Mutating a helical minibinder against a possible Synechococcus pilin

The starting design is a four-helix, 92-residue minibinder that lies along the helical N-terminal stretch of its target, a possible pilin from an unclassified Synechococcus.

Target sequence: MGIVGILSSIALPNYFRQIQKTHQAEANATMAQMMATVAAFADEFGTQPKRWVDLNTMTTLMTNQGPAVIEDGDLTKAITLPGERYQLNRINSMNAEKYYVFEAIATNTAASDLNIIACIDLQTGASDQIIGRKDEAANINSLKCQGSSG

Starting binder: SEEEKYRQEQIDLLEKILSMSKKEALKATENFYKKQLKKLLKKAKKKSKKLKKKIKKEIEEQAKESIENIADEFDKGDFSFIKEVIEEQRNL

Backbone model:
């Protein structure tokens, strides 16, 4: 039937969204790697990373401009990831010791619902990472790092 | 095949809009999806009202997604995402 072939052809206009989901998946993986790097830094040095360049001591952190440099600033200042599809920064206060909340936001405003939010509690080892979905951006209140596992 | 024809028509649209103004590109995109909807409803002329409604919903959603993404690329003056979509389509 021609309708089955027509419906297959209809799927193509969603291609923008499918590629945006691929970009989100790549940024999600980068977030997870960066979260592990924060934990590794704290374990190695007994201190908390504060700047993007600090993370280079464990694993080189790549931005769209190459390895992170001092000018990229502290973790609350957004960096642009390679490919320039996402920006990443810490969104909780730098005064919060051993507790980090990060967000990655799509540079394409049409994909603002496809954000990524993650947390890590270096005292307990708790971590959580959630992604936004169509018309439903990830909300910081949904993170589960500060509750007991029991 | 019918699927290959639609893919090529979409590639042709995206390549053309790269040389247009924002207003022209959004109009061309809107007209593309209006034409596709008309074509699909004509082929579904003797099919159920439920199927026709589904076709309309799918096309309207896809038009909205395309318009939003194209507008964003024009607003930021960076067409790398549109070019990535074109390249992905050609590699299928």

Binder helices 2 and 3 cover the target's Ile3, Ile6 and Ile10, while helices 3 and 4 surround the target's Tyr15, Phe16 and Ile19. Polar side chains reach target loops at Arg85, Asn108 and Thr109. All structures and binding outcomes here are computational estimates, and none has been measured. Each trial mutates the incumbent, the best binder so far, and is compared with it.

1. Q: Binder Leu14 rests on target Phe16, and binder Gln89 on target Tyr15. What do Leu14Phe and Gln89Arg do?
A: They are predicted to weaken binding, so the starting design stays. Both keep their partners, and Arg89 adds a hydrogen bond to Tyr15. These contacts do not explain the loss.

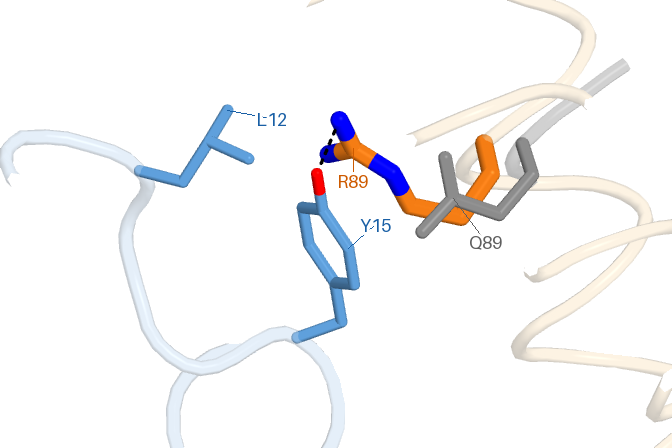
Gln89Arg beside target Leu12 and Tyr15, with the old side chain gray, the new one orange and target residues blue. Only one of the repeated predictions is pictured each time, with dashes for its possible hydrogen bonds; a bond that most other predictions lack is treated as absent in the text.

2. Q: Binder Asn69 touches target Phe16 and hydrogen-bonds to Gln20 and Asn108. Binder Glu84 touches target Ile19, hydrogen-bonds to His23 and forms a salt bridge with Arg85. What follows from Asn69His and Glu84Arg?
A: Binding is predicted to weaken greatly, and the pair is dropped. The binder can no longer be placed reliably. Arg84 may repel target Arg85, and histidine may not reproduce asparagine's hydrogen bonds.

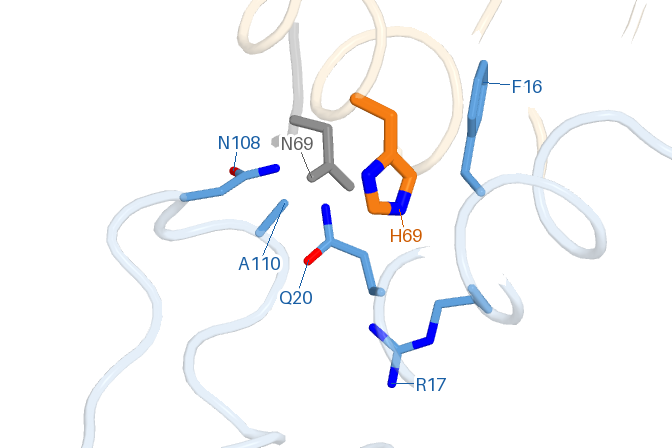
Asn69His with target Phe16, Gln20 and Asn108.

3. Q: Binder Arg7 grazes target Leu12, while binder Val85 nestles among target Tyr15, Phe16 and Ile19. How do Arg7Trp and Val85Thr fare?
A: They are predicted to destabilize the complex severely and are discarded. No dependable binding arrangement emerges. Threonine is about valine's size but would put a hydroxyl in a hydrophobic patch, though the bulky tryptophan could also be responsible.

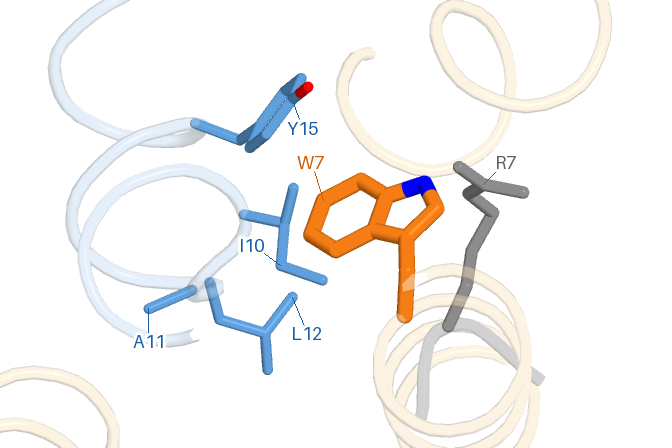
Arg7Trp with target Ile10, Ala11, Leu12 and Tyr15.

4. Q: Binder Leu51 contacts target Ile3, and binder Phe81 spans target Phe16, Ile19, Gln20 and His23. What happens with Leu51Phe and Phe81Leu?
A: The variant is predicted to bind more tightly and becomes the incumbent. Phe51 still meets Ile3, and Leu81 keeps every partner but His23. The binder resettles, bringing its Tyr6 onto target Leu7 and Ile10 while its Glu61 loses a salt bridge to target Lys134. The new side-chain sizes may seat the helices better, but neither mutation can be credited alone.

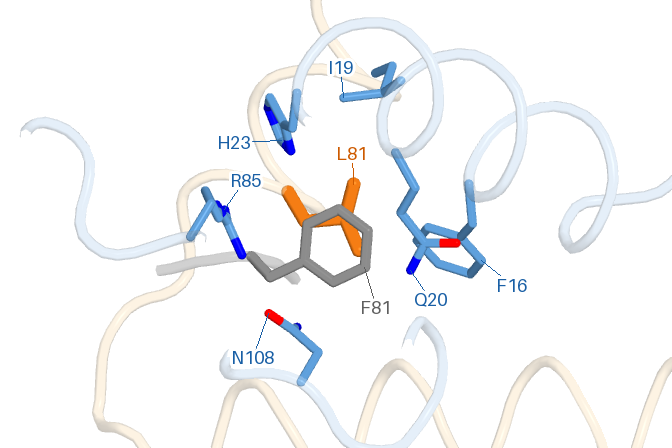
Phe81Leu with target Phe16, Ile19, Gln20 and His23.

5. Q: Binder Glu3 lies against target Ile6 and Ile10, whereas binder Gln36, on helix 2, has no lasting contact. What comes of Glu3Ala and Gln36Arg?
A: Predicted binding is essentially unchanged, and the incumbent stays. Ala3 only brushes Ile10, as Arg36 does target Leu7, suggesting that both positions are peripheral.

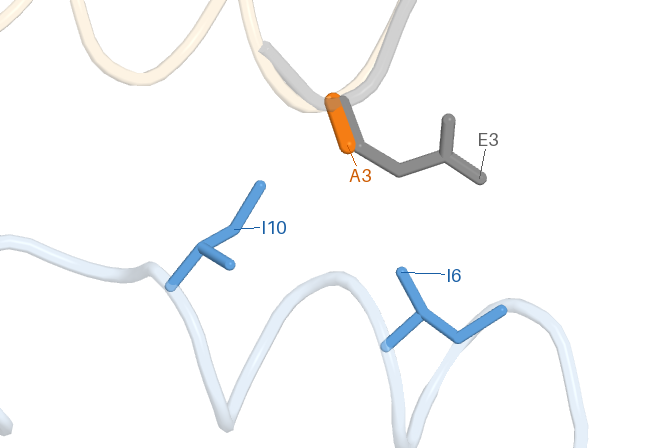
Glu3Ala with target Ile6 and Ile10.

6. Q: Binder Leu14 now touches target Leu12 and Phe16. Binder Asp72 contacts target Asn108 and hydrogen-bonds to Thr109 and the backbone of Thr109 and Ala110. What do Leu14Asp and Asp72Gly do?
A: This binder is predicted to bind far more weakly and is set aside. Its placement becomes uncertain. Aspartate probably suits the hydrophobic patch poorly, while glycine removes the carboxylate that held the target loop and may loosen helix 3.

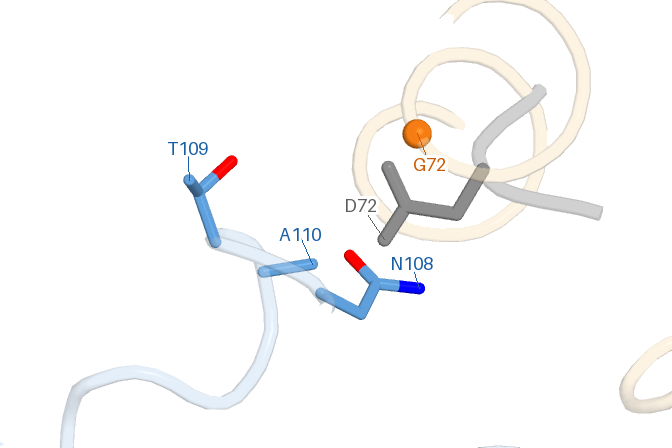
Asp72Gly with target Asn108, Thr109 and Ala110.

7. Q: Binder Tyr6 leans on target Leu7 and Ile10, and binder Ser80 hydrogen-bonds to target Arg85. What is the effect of Tyr6Ile and Ser80Trp?
A: The pair is predicted to weaken binding and is not kept. Binder Ile6 meets target Ile6, Ser9 and Ile10, and Trp80 lies against target His23 and Arg85. The new packing may not repay the lost hydrogen bond and aromatic contact.

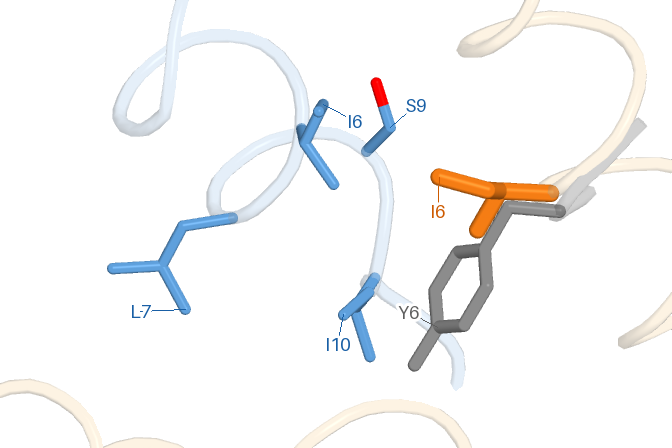
Tyr6Ile with target Ile6, Leu7, Ser9 and Ile10.

8. Q: Binder Leu14 contacts target Leu12 and Phe16, while binder Glu58 touches target Val4 and hydrogen-bonds to Ser8. How do Leu14Phe and Glu58Thr fare?
A: They are predicted to destabilize the complex greatly, so the incumbent stands. The binder shifts, leaving Phe14 on Phe16 alone and Thr58 on target Ile10. Both trials with Leu14Phe lose ground, hinting that the ring fits poorly, although neither isolates it.

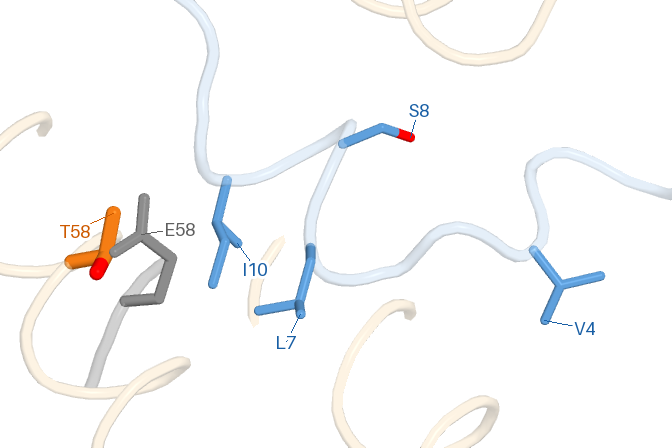
Glu58Thr with target Val4, Ser8 and Ile10.

9. Q: Binder Glu68 skims target Ala110, and binder Gln89 touches and hydrogen-bonds to target Tyr15. What follows from Glu68Ala and Gln89Met?
A: They are predicted to strengthen binding, and both are carried forward. Ala68 remains marginal, while Met89 trades the hydrogen bond for packing across target Leu12 and Tyr15. Flexible, nonpolar methionine plausibly suits that surface, and alanine may help by favoring the helix.

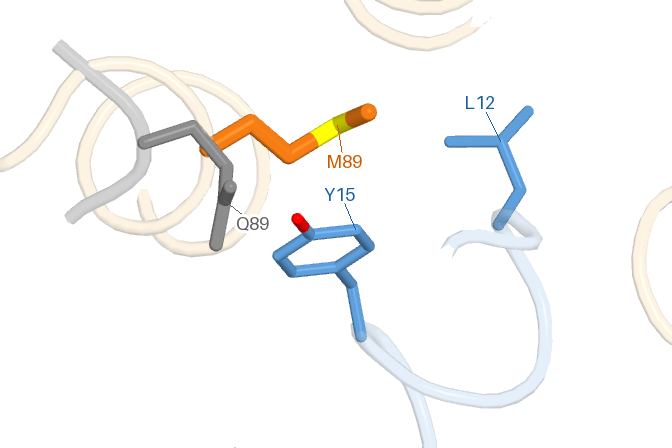
Gln89Met with target Leu12 and Tyr15.

10. Q: Binder Gln36 has no regular partner, and binder Glu88 lies on target Tyr15 and Ile19. What happens with Gln36Arg and Glu88Leu?
A: The pair is predicted to stabilize the complex, giving a new incumbent. Leu88 keeps both partners and adds target Gln18, while Arg36 only grazes target Leu7 and Ile10. Replacing a charge with leucine probably suits this hydrophobic surface, though a contribution from Arg36 cannot be excluded.

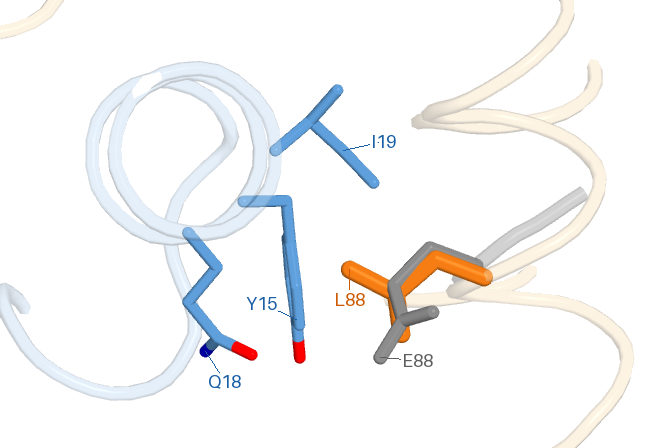
Glu88Leu with target Tyr15, Gln18 and Ile19.

11. Q: Binder Tyr33 lightly touches target Leu12 and Pro13, and binder Met89 bridges target Leu12 and Tyr15. What do Tyr33His and Met89Pro do?
A: Binding is predicted to weaken sharply, and neither is kept. The binder moves, and neither new residue holds a contact. Proline lacks methionine's reach and a backbone amide hydrogen, so it may both undo the packing and fray the end of helix 4.

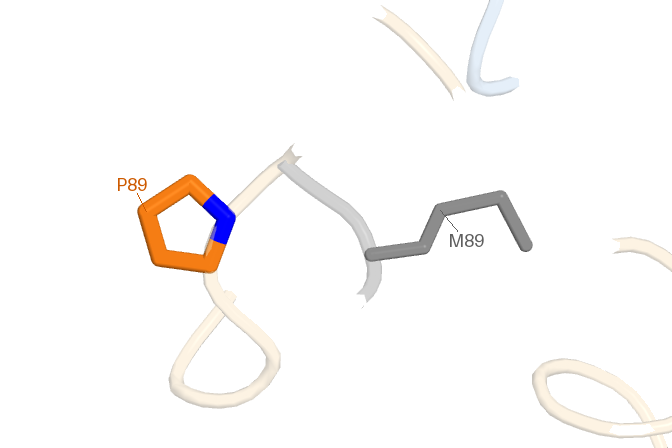
Met89Pro, with the old binder overlaid on the new pose and no target residue near enough to draw.

12. Q: Binder Asn69 touches target Phe16 and hydrogen-bonds to Gln20, while binder Met89 covers target Leu12 and Tyr15. What comes of Asn69Phe and Met89Leu?
A: The variant is predicted to bind more weakly, and the incumbent remains. Phe69 contacts target Phe16, Arg17 and Gln20 without the hydrogen bond, and Leu89 reaches only Tyr15. Losing either the polar bond or methionine's length could account for this.

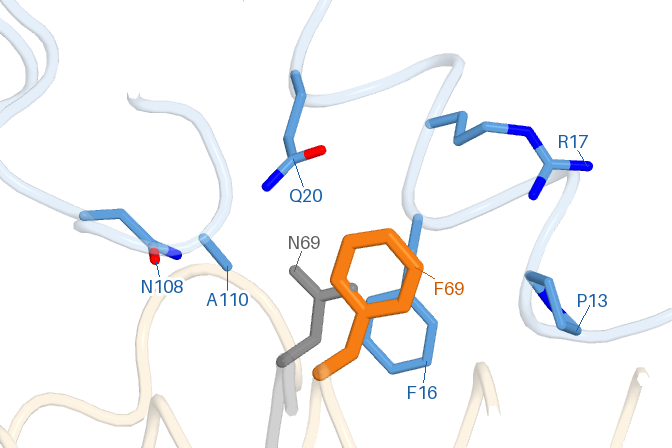
Asn69Phe with target Phe16, Arg17 and Gln20.

13. Q: Binder Gln62 hydrogen-bonds to the backbone of target Leu7 and touches Ala11 and Pro13. Binder Leu81 sits against target Phe16, Ile19 and Gln20. How do Gln62Ile and Leu81Phe fare?
A: They are predicted to destabilize the complex and are dropped. Ile62 touches the same residues but cannot make that hydrogen bond. Phe81 adds contact with target Arg85, which loses its salt bridge to binder Glu84. The polar bonds may be worth more than the added packing.

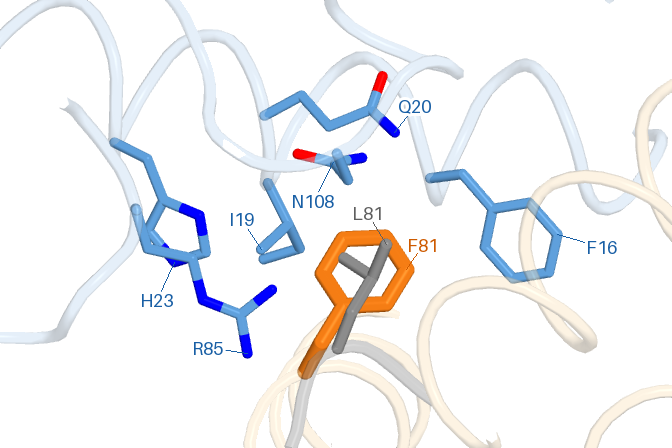
Leu81Phe with target Phe16, Ile19, Gln20 and Arg85.

14. Q: Binder Ser66 just reaches target Leu12, Pro13 and Phe16, and binder Leu81 contacts target Phe16, Ile19 and Gln20. What is the effect of Ser66Met and Leu81Ser?
A: The variant is predicted to bind about as tightly, so the incumbent is retained. Met66 closes onto the residues that serine only brushed, while Ser81 loses Gln20. A gain at one position may offset a loss at the other.

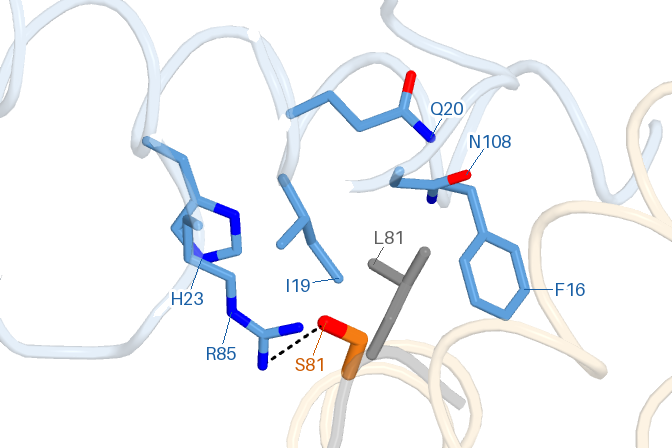
Leu81Ser with target Phe16, Ile19 and Gln20.

15. Q: Binder Tyr33 grazes target Leu12 and Pro13, and binder Leu81 again meets target Phe16, Ile19 and Gln20. What follows from Tyr33Trp and Leu81Gln?
A: They are predicted to weaken binding greatly and are discarded. The binder repositions, and Trp33 finds no lasting partner. Gln81 keeps Phe16 and hydrogen-bonds to target Gln20 and Asn108, but leaves Ile19. Since serine is tolerated alongside Met66, polarity alone seems an incomplete explanation. The new bonds or tryptophan's bulk may pull the binder out of register.

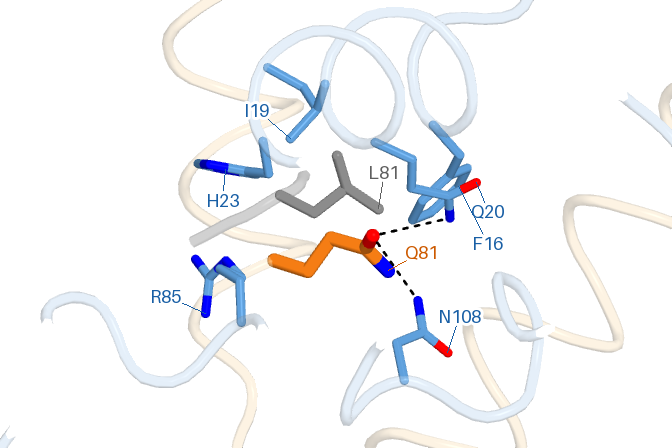
Leu81Gln with target Phe16, Ile19, Gln20 and Asn108.

The best design is the incumbent from trial 10, carrying Gln36Arg, Leu51Phe, Glu68Ala, Phe81Leu, Glu88Leu and Gln89Met. It is predicted to bind far more tightly than the start, with a confidently modelled interface.

Final binder: SEEEKYRQEQIDLLEKILSMSKKEALKATENFYKKRLKKLLKKAKKKSKKFKKKIKKEIEEQAKESIANIADEFDKGDFSLIKEVIELMRNL

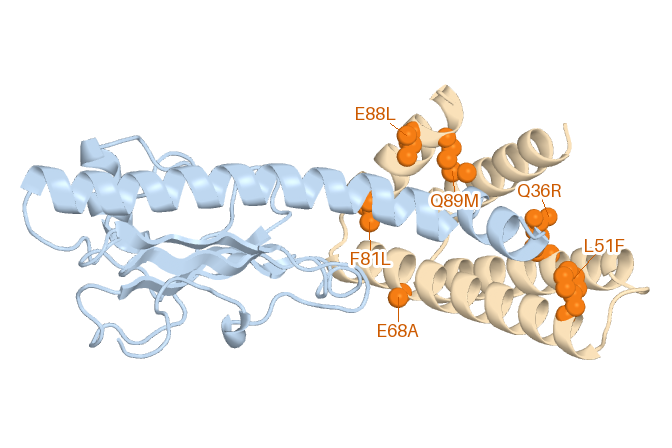
The final complex, with the target pale blue, the binder pale orange and side chains that differ from the start as orange spheres.

The predictions favor a nonpolar face on binder helix 4, with Leu81, Val85, Leu88 and Met89 covering target Leu12, Tyr15, Phe16 and Ile19. Binder Leu14 adjoins that patch, and binder Phe51 meets target Ile3 farther along. They also favor keeping polar partners around this core: binder Gln62 for the target backbone, Asn69 for target Gln20, Asp72 for the target's Thr109 loop, and Ser80 and Glu84 for target Arg85.

Because the mutations come in pairs, preferences at single positions remain inferences. With that caution, the predictions argue against charge or an aromatic ring at binder position 14, a hydroxyl at 85, charge reversal at 84, glycine or proline in the contacting helices, and bulky hydrophobic replacements for those polar partners.